Shaping a nanobody against a thioredoxin-like fold

The site on this thioredoxin-like fold domain-containing protein poses a mixed chemical problem. Aliphatic side chains lie among lysines and glutamates, and loops expose backbone groups that hydrogen-bond to water unless a partner takes its place. A binder has to cover this surface while paying for the water it displaces. The binder here is a 118-residue nanobody, altered by swaps that a script chooses. Every structure and binding outcome described is a computational prediction, and none is measured.

Target sequence: MGHNIEVFTAGCHLCKETMEIVQKAKCSECTVTEYNILEKCESEICLKKAKEYGIKTVPTIVIDRKIAIEGKPTTRQVKDALGL

Starting nanobody: EVQLLESGGGEVQPGGSLRLSCAASGFTMRGVEMHWYRQAPGKQREWVSTIYDEEVMLYAESVKGRFTISRDNAKNTLYLQMSSLRAEDTAVYYCARRDEDNPGAFVWGQGTLVTVKP

In silico complex, binder last:
Amino acid sequence: MGHNIEVFTAGCHLCKETMEIVQKAKCSECTVTEYNILEKCESEICLKKAKEYGIKTVPTIVIDRKIAIEGKPTTRQVKDALGL
Amino acid sequence: EVQLLESGGGEVQPGGSLRLSCAASGFTMRGVEMHWYRQAPGKQREWVSTIYDEEVMLYAESVKGRFTISRDNAKNTLYLQMSSLRAEDTAVYYCARRDEDNPGAFVWGQGTLVTVKP
């Protein structure tokens, strides 16, 4: 059973590195969605999710609808958060 | 014409505080997505903080807990309160908003220099 990973980003260098780390560390059944707060956010979904989760900083990694990691993670942090 | 004018920059010692201002003209700031960016010498311009409305404010992890974005809609002015300043915060600070005529672009101010030195 895979995890639902949502990454809040702002097109920053740390955000790009974070996406790369998440993509490499995720399980094969995991899904990854990037919410870039500075690009087009369809139907305001990025803002709605940010309010719902209480996002305050970027990058932030949300796993299964809970904030898991704030800031750029290490590979180990991502794997630990996914139980891998 | 949309114009943004930053002020409040200066020299400060590590651990110090400054408040940056961004006076807006040509539009009403209330409810408008506004941003702060910064550019250190020899580096690319980087995002610092965004205010979407009075309920949603976002920060780069590097400034979390030290910087606060706010605005005074009556004065049509955006603020960045900076505290616990560090040498790595030295940069020209810019306020910005989306360019409605070119959705992938921003309208920028001239910038205000913040120098953190011993």
């Amino acid at each position: 059973m895979g995890h639902n990973i949502e990454v809040f980003t702002a097109g920053c260098h740390l955000c790009k590195e974070t996406m790369e780390i998440v993509q490499k560390a995720k399980c094969s059944e995991c899904t990854v969605t990037e919410y870039n707060i500075l690009e087009k956010c369809e139907s305001e979904i990025c803002l709605k999710k940010a309010k719902e989760y209480g996002i305050k900083t970027v990058p932030t990694i949300v796993i299964d609808r809970k904030i898991a990691i704030e800031g750029k993670p290490t590979t180990r942090q991502v794997k630990d958060a996914l139980g891998l | 014409e949309v114009q943004l004018l930053e002020s409040g920059g200066g020299e400060v010692q590590p651990g110090g505080s400054l408040r940056l201002s961004c006076a807006a003209s040509g539009f009403t700031m209330r409810g408008v997505e506004m941003h702060w960016y910064r550019q250190a010498p020899g580096k690319q311009r980087e995002w610092v903080s965004t205010i979407y409305d009075e309920e949603v404010m976002l920060y780069a992890e590097s400034v979390k807990g030290r910087f606060t974005i706010s605005r005074d809609n009556a004065k049509n002015t955006l603020y960045l309160q900076m505290s616990s300043l560090r040498a790595e915060d030295t940069a020209v600070y810019y306020c910005a908003r989306r360019d409605e005529d070119n959705p992938g672009a921003f309208v920028w101010g001239q910038g205000t220099l913040v120098t953190v030195k011993p």

Numbering is sequential along each chain and follows no antibody scheme. The starting design, which is the first running best, meets the target through CDR2, nearby framework residues and R98 of CDR3.

1. The L58V swap shortens a CDR2 leucine that rests against target I37, I55 and K56. The variant is predicted to show weaker binding than the running best, and it is set aside. Valine keeps target I37 and reaches T57 but loses I55 and K56, which suggests that it leaves part of the surface uncovered in this setting.

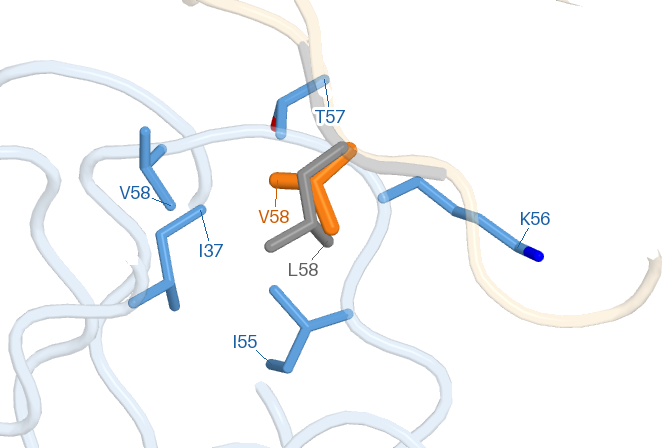
L58V, with the old side chain in gray, the new one in orange, and target I37, I55, K56, T57 and V58 in blue. Here and below, any dashes link polar atoms that lie close in one sampled model; the text counts only contacts that most of the models share.

2. Y52F and M57R alter CDR2 together. Binder Y52 hydrogen-bonds to the backbone of target I37 and touches L47, while binder M57 only grazes target I55 and K56. After these swaps, predicted affinity is about level with the running best, and neither is kept. Phenylalanine lies against target I37 and L47, perhaps offsetting the lost hydrogen bond, and arginine merely brushes target K56.

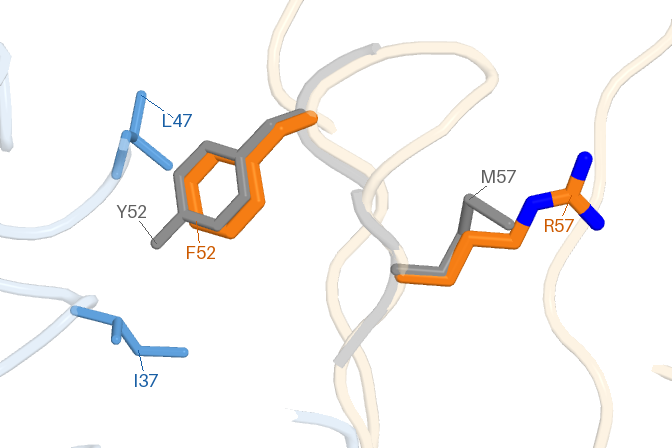
Y52F and M57R, shown with target I37 and L47.

3. V56Y enlarges a CDR2 valine that touches target K51. Bearing this swap, the nanobody is predicted to bind more strongly, and it becomes the running best. Tyrosine spreads across target L47, A50 and K51 and hydrogen-bonds to the backbone of I55, while binder E61 gains contact with target T57. The ring probably covers nonpolar helix surface, with its hydroxyl satisfying a backbone group alongside.

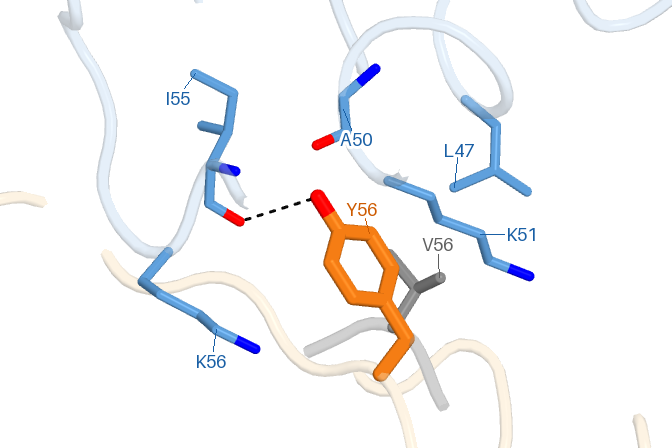
V56Y, shown with target L47, A50, K51, I55 and K56.

4. Y52F, now alone, removes the hydroxyl from a ring that in the current model simply leans on target L47. The swap is expected to leave the complex about as stable, and it is not retained. Phenylalanine keeps that contact, and binder L58 picks up target T57 and V58. The hydroxyl appears dispensable.

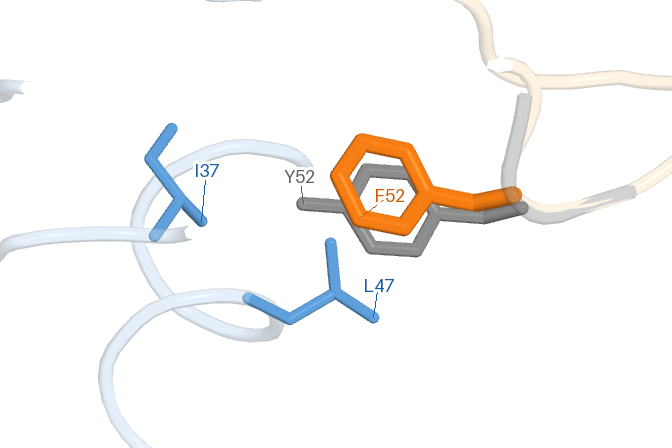
Y52F, shown with target I37 and L47.

5. L58E places a carboxylate where the CDR2 leucine meets target I37, I55 and K56. Computationally, the variant compares very unfavorably with the running best and is dropped. No reliable bound arrangement emerges, so its contacts are unknown. A plausible cause is the cost of stripping water from a charge beside two isoleucines.

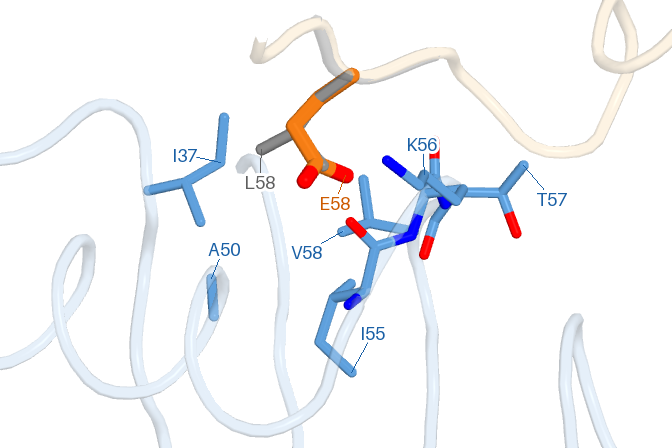
L58E laid onto the earlier design's pose, with target I37, A50, I55, K56, T57 and V58.

6. P103L replaces a CDR3 proline that touches target K40. The model estimates little change in binding, and proline stays. Leucine finds no consistent partner on the target, so the original contact probably contributes little.

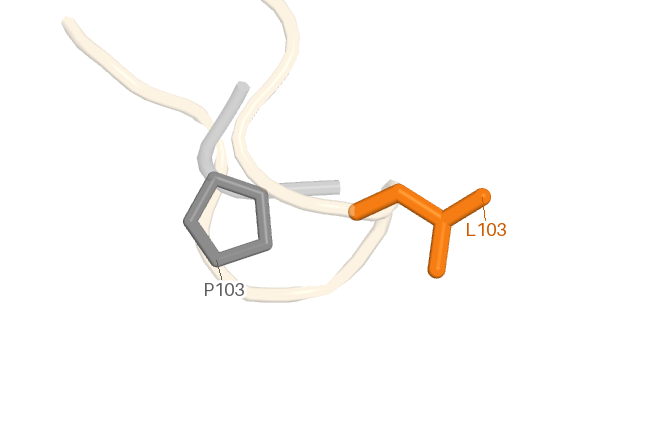
P103L, with the old binder laid onto the new pose and no target residue near enough to draw.

7. L58V returns, this time with tyrosine at binder position 56, and again removes a leucine touching target I37, I55 and K56. The variant is predicted to show stronger binding than the running best, and it takes that role. Valine contacts target I37 and T57 just as in variant 1, so its own contacts do not explain the reversal. The backgrounds differ only at position 56. Binder Y56 now engages target I55, and a smaller neighbor may give its ring room to settle.

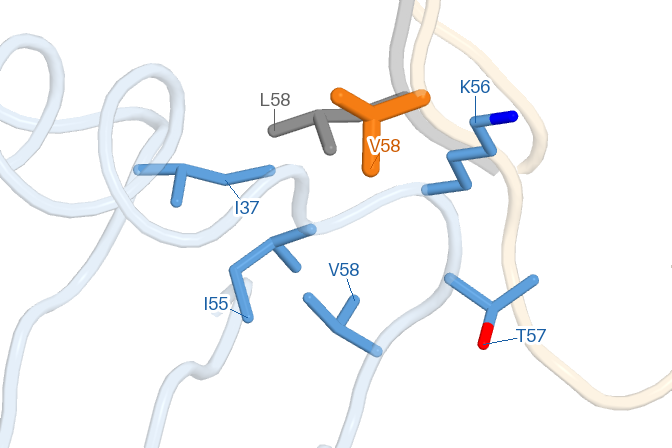
L58V, shown with target I37, I55, K56, T57 and V58.

8. R98W replaces the CDR3 arginine that hydrogen-bonds to the backbone of target L38. After this swap, the binder shows a large predicted loss in affinity, so arginine is retained. Tryptophan rests against target L38 without making the bond. Nonpolar contact seems a poor substitute for a well-placed donor at this loop.

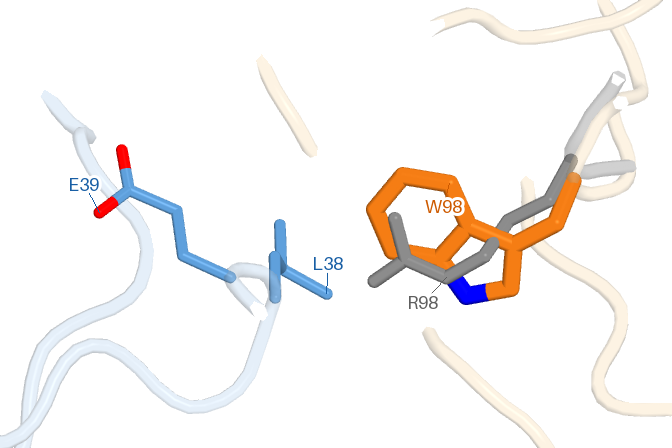
R98W, shown with target L38 and E39.

9. Y52V and R98Y change CDR2 and CDR3 at once. Binder Y52 bonds to the backbone of target I37 and touches L47, and binder R98 bonds to the backbone of target L38. Bearing both swaps, the nanobody is predicted to bind less strongly, and the pair is discarded. Binder Y98 preserves the backbone bond and adds target K40, but V52 keeps only target L47, which binder Y56 no longer reaches. Losing the ring at 52 may loosen this cluster, although the two effects cannot be separated.

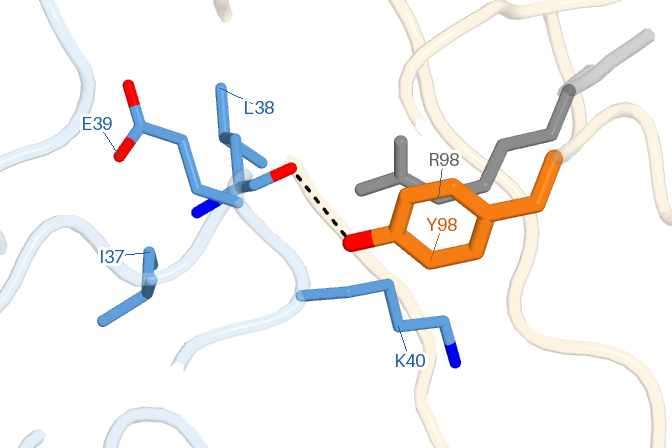
R98Y, shown with target I37, L38, E39 and K40.

10. Y52F and Y56V replace two CDR2 tyrosines. The first bonds to the backbone of target I37 and touches L47; the second covers target L47, A50 and K51 and bonds to the backbones of A50 and I55. The pair is expected to weaken the complex and is not carried forward. Phenylalanine meets target I37 and L47, while valine touches L47 and K51 but makes neither hydrogen bond. Since Y52F alone is about neutral in an earlier background, Y56V is the likelier cause.

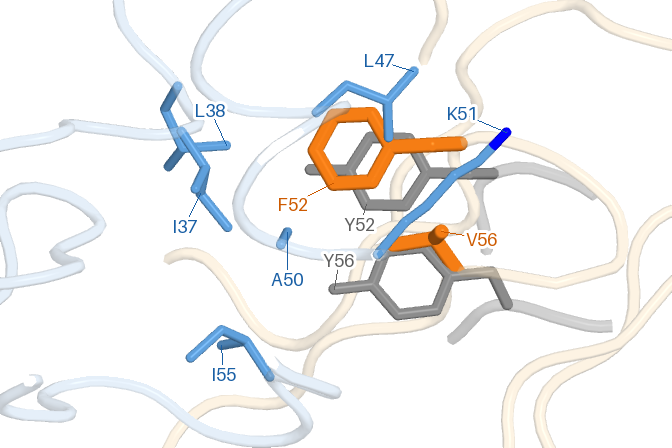
Y56V and Y52F, shown with target I37, L38, L47, A50, K51 and I55.

11. Y56R and Y59E introduce opposite charges into CDR2. Binder Y56 engages target L47, A50, K51 and I55, and binder Y59 pairs backbone to backbone with target K56 and V58. This variant is computed to bind far less favorably than the running best, which stands. The nanobody cannot be placed with confidence. Charged side chains may suit these positions poorly, but neither swap is tested alone.

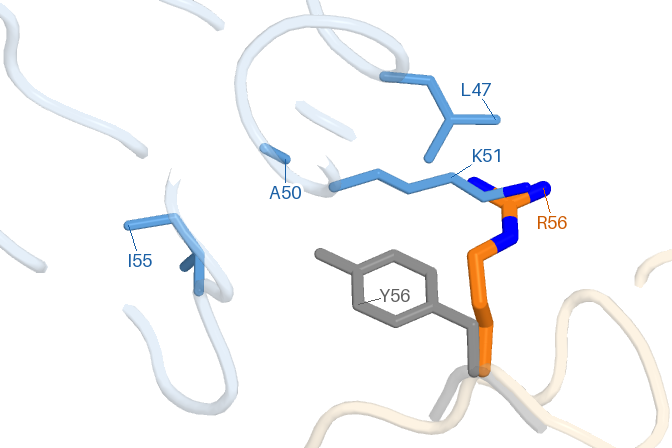
Y56R laid onto the earlier design's pose, with target L47, A50, K51 and I55.

12. V58F puts a ring in place of the CDR2 valine touching target I37 and T57. The model estimates diminished binding, and valine stays. Phenylalanine reaches target I37, L47, A50, I55 and K56, but binder Y56 loses its contact with target L47 and its bond to the I55 backbone. The two rings apparently compete for space, so broader contact at one position comes at its neighbor's expense.

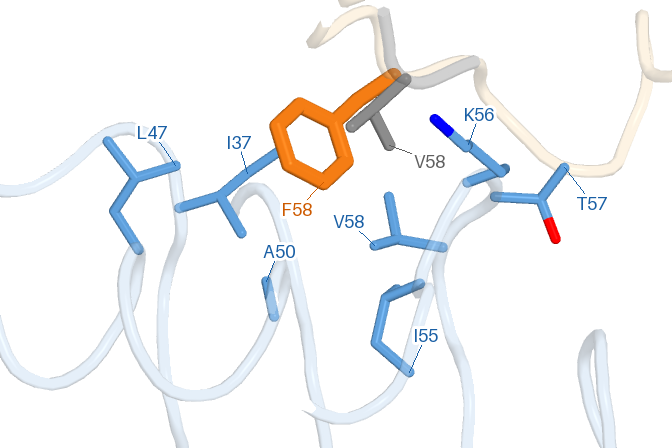
V58F, shown with target I37, L47, A50, I55, K56, T57 and V58.

13. D53Y and Y56E change two CDR2 residues: an aspartate salt-bridged to target K51, and the tyrosine engaging target L47, A50, K51 and I55. The variant is predicted to show much weaker binding than the running best and is set aside. It yields no dependable model of the complex. Removing the salt bridge and placing a charge on nonpolar surface could both contribute.

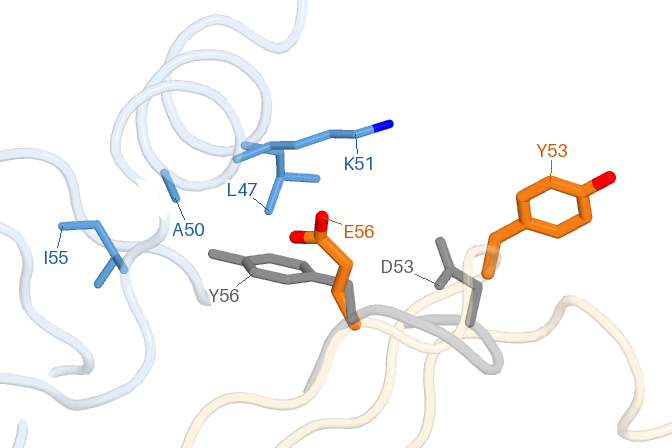
Y56E and D53Y laid onto the earlier design's pose, with target L47, A50, K51 and I55.

14. Y52F is paired with M57I in CDR2. The tyrosine bonds to the backbone of target I37 and touches L47, while the methionine skims target K56. After these swaps, the binder shows a predicted gain in affinity and becomes the running best. Phenylalanine sits against target I37 and L47, and isoleucine still only skims K56, so the contacts do not explain the gain. A β-branched residue at 57 might steady the local backbone, but neither swap is isolated in this background.

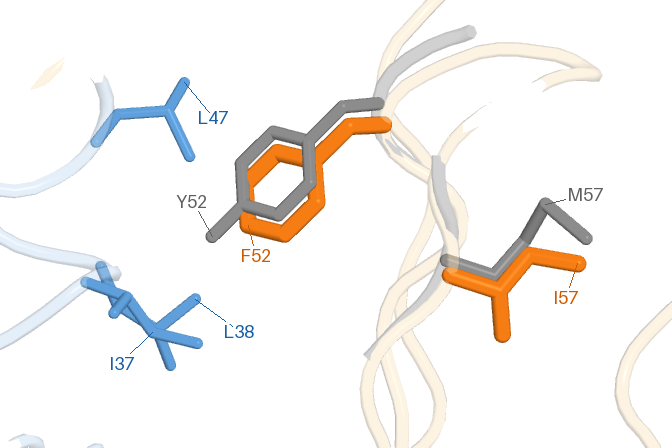
Y52F and M57I, shown with target I37, L38 and L47.

15. Y59F removes the hydroxyl from the CDR2 residue whose backbone pairs with target K56 and V58. Bearing this swap, the nanobody is predicted to bind with much the same strength, and tyrosine is kept. The pairing persists, as is reasonable for bonds that do not involve the side chain.

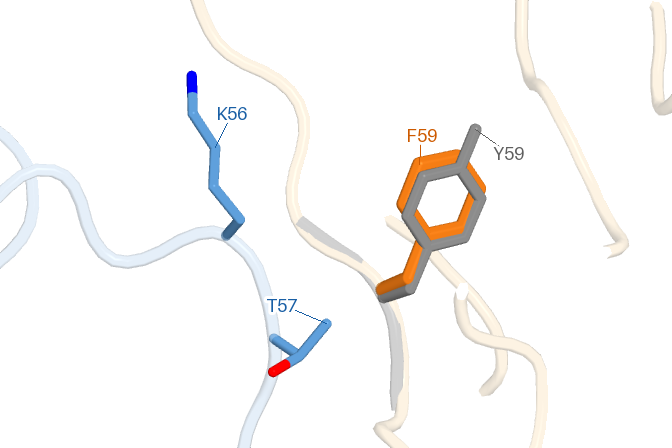
Y59F, shown with target K56 and T57.

16. F52M and Y59F replace the CDR2 ring lying on target I37 and L47 and the tyrosine paired with target K56 and V58. Together they are expected to weaken the complex greatly, and both are dropped. The backbone pairing survives, but methionine touches only target L47. Because Y59F alone changes little, the loss probably stems from F52M, whose flexible chain fails to span target I37 and L47 as the ring does.

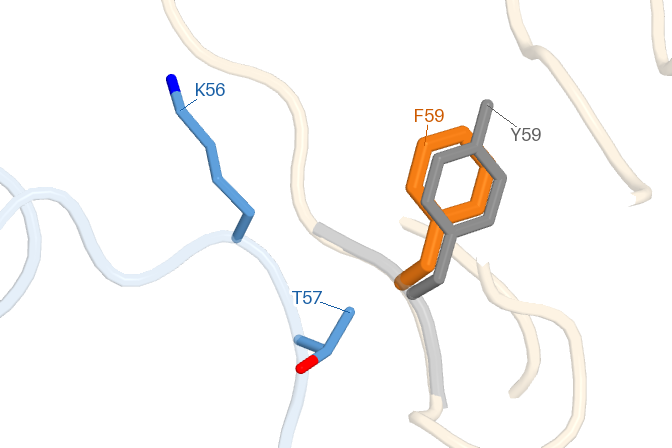
Y59F, shown beside target K56 and T57.

The best design overall is variant 14, which carries Y52F, V56Y, M57I and L58V. It is predicted to bind far better than the starting nanobody, and its interface is modelled with confidence.

Final sequence: EVQLLESGGGEVQPGGSLRLSCAASGFTMRGVEMHWYRQAPGKQREWVSTIFDEEYIVYAESVKGRFTISRDNAKNTLYLQMSSLRAEDTAVYYCARRDEDNPGAFVWGQGTLVTVKP

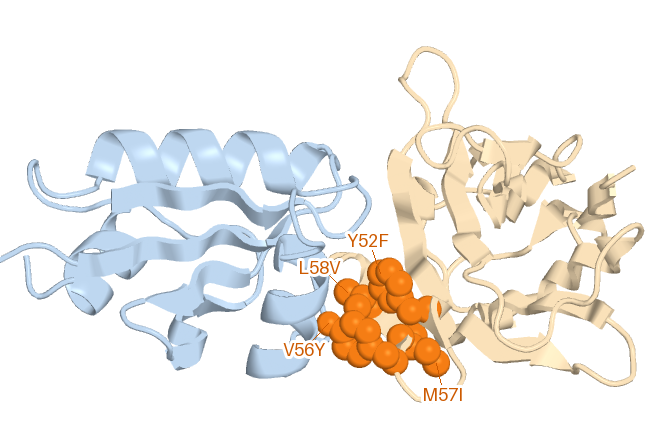
The whole final complex, with the target in pale blue, the binder in pale orange, and side chains that differ from the start as orange spheres.

The predictions favor a binder whose CDR2 side chains fit together over the target's aliphatic patch. Binder position 52 does best with an aromatic ring across target I37 and L47, and needs no hydroxyl. Position 56 favors tyrosine, which covers target L47, A50 and K51 and bonds to the backbones of A50 and I55. Position 58 favors a modest aliphatic residue, with valine preferred over leucine only once that tyrosine is present. Isoleucine at 57 belongs to the best combination, though its own contribution is unresolved.

Around this core, the models favor hydrogen bonds to the target's backbone: from binder R98 to target L38, and from the main chain of binder position 59, as tyrosine or phenylalanine, to target K56 and V58. The framework adds contacts that no swap tests. Binder W47 lies on target A10, I37, L38 and V58, binder E61 pairs with the backbone of target V58, and binder K64 forms a salt bridge with target E70. The predictions argue against glutamate or a bulky ring at binder position 58 and tryptophan at 98. On the less direct evidence of paired swaps, they also disfavor losing the ring at 52 or placing a charge at 56.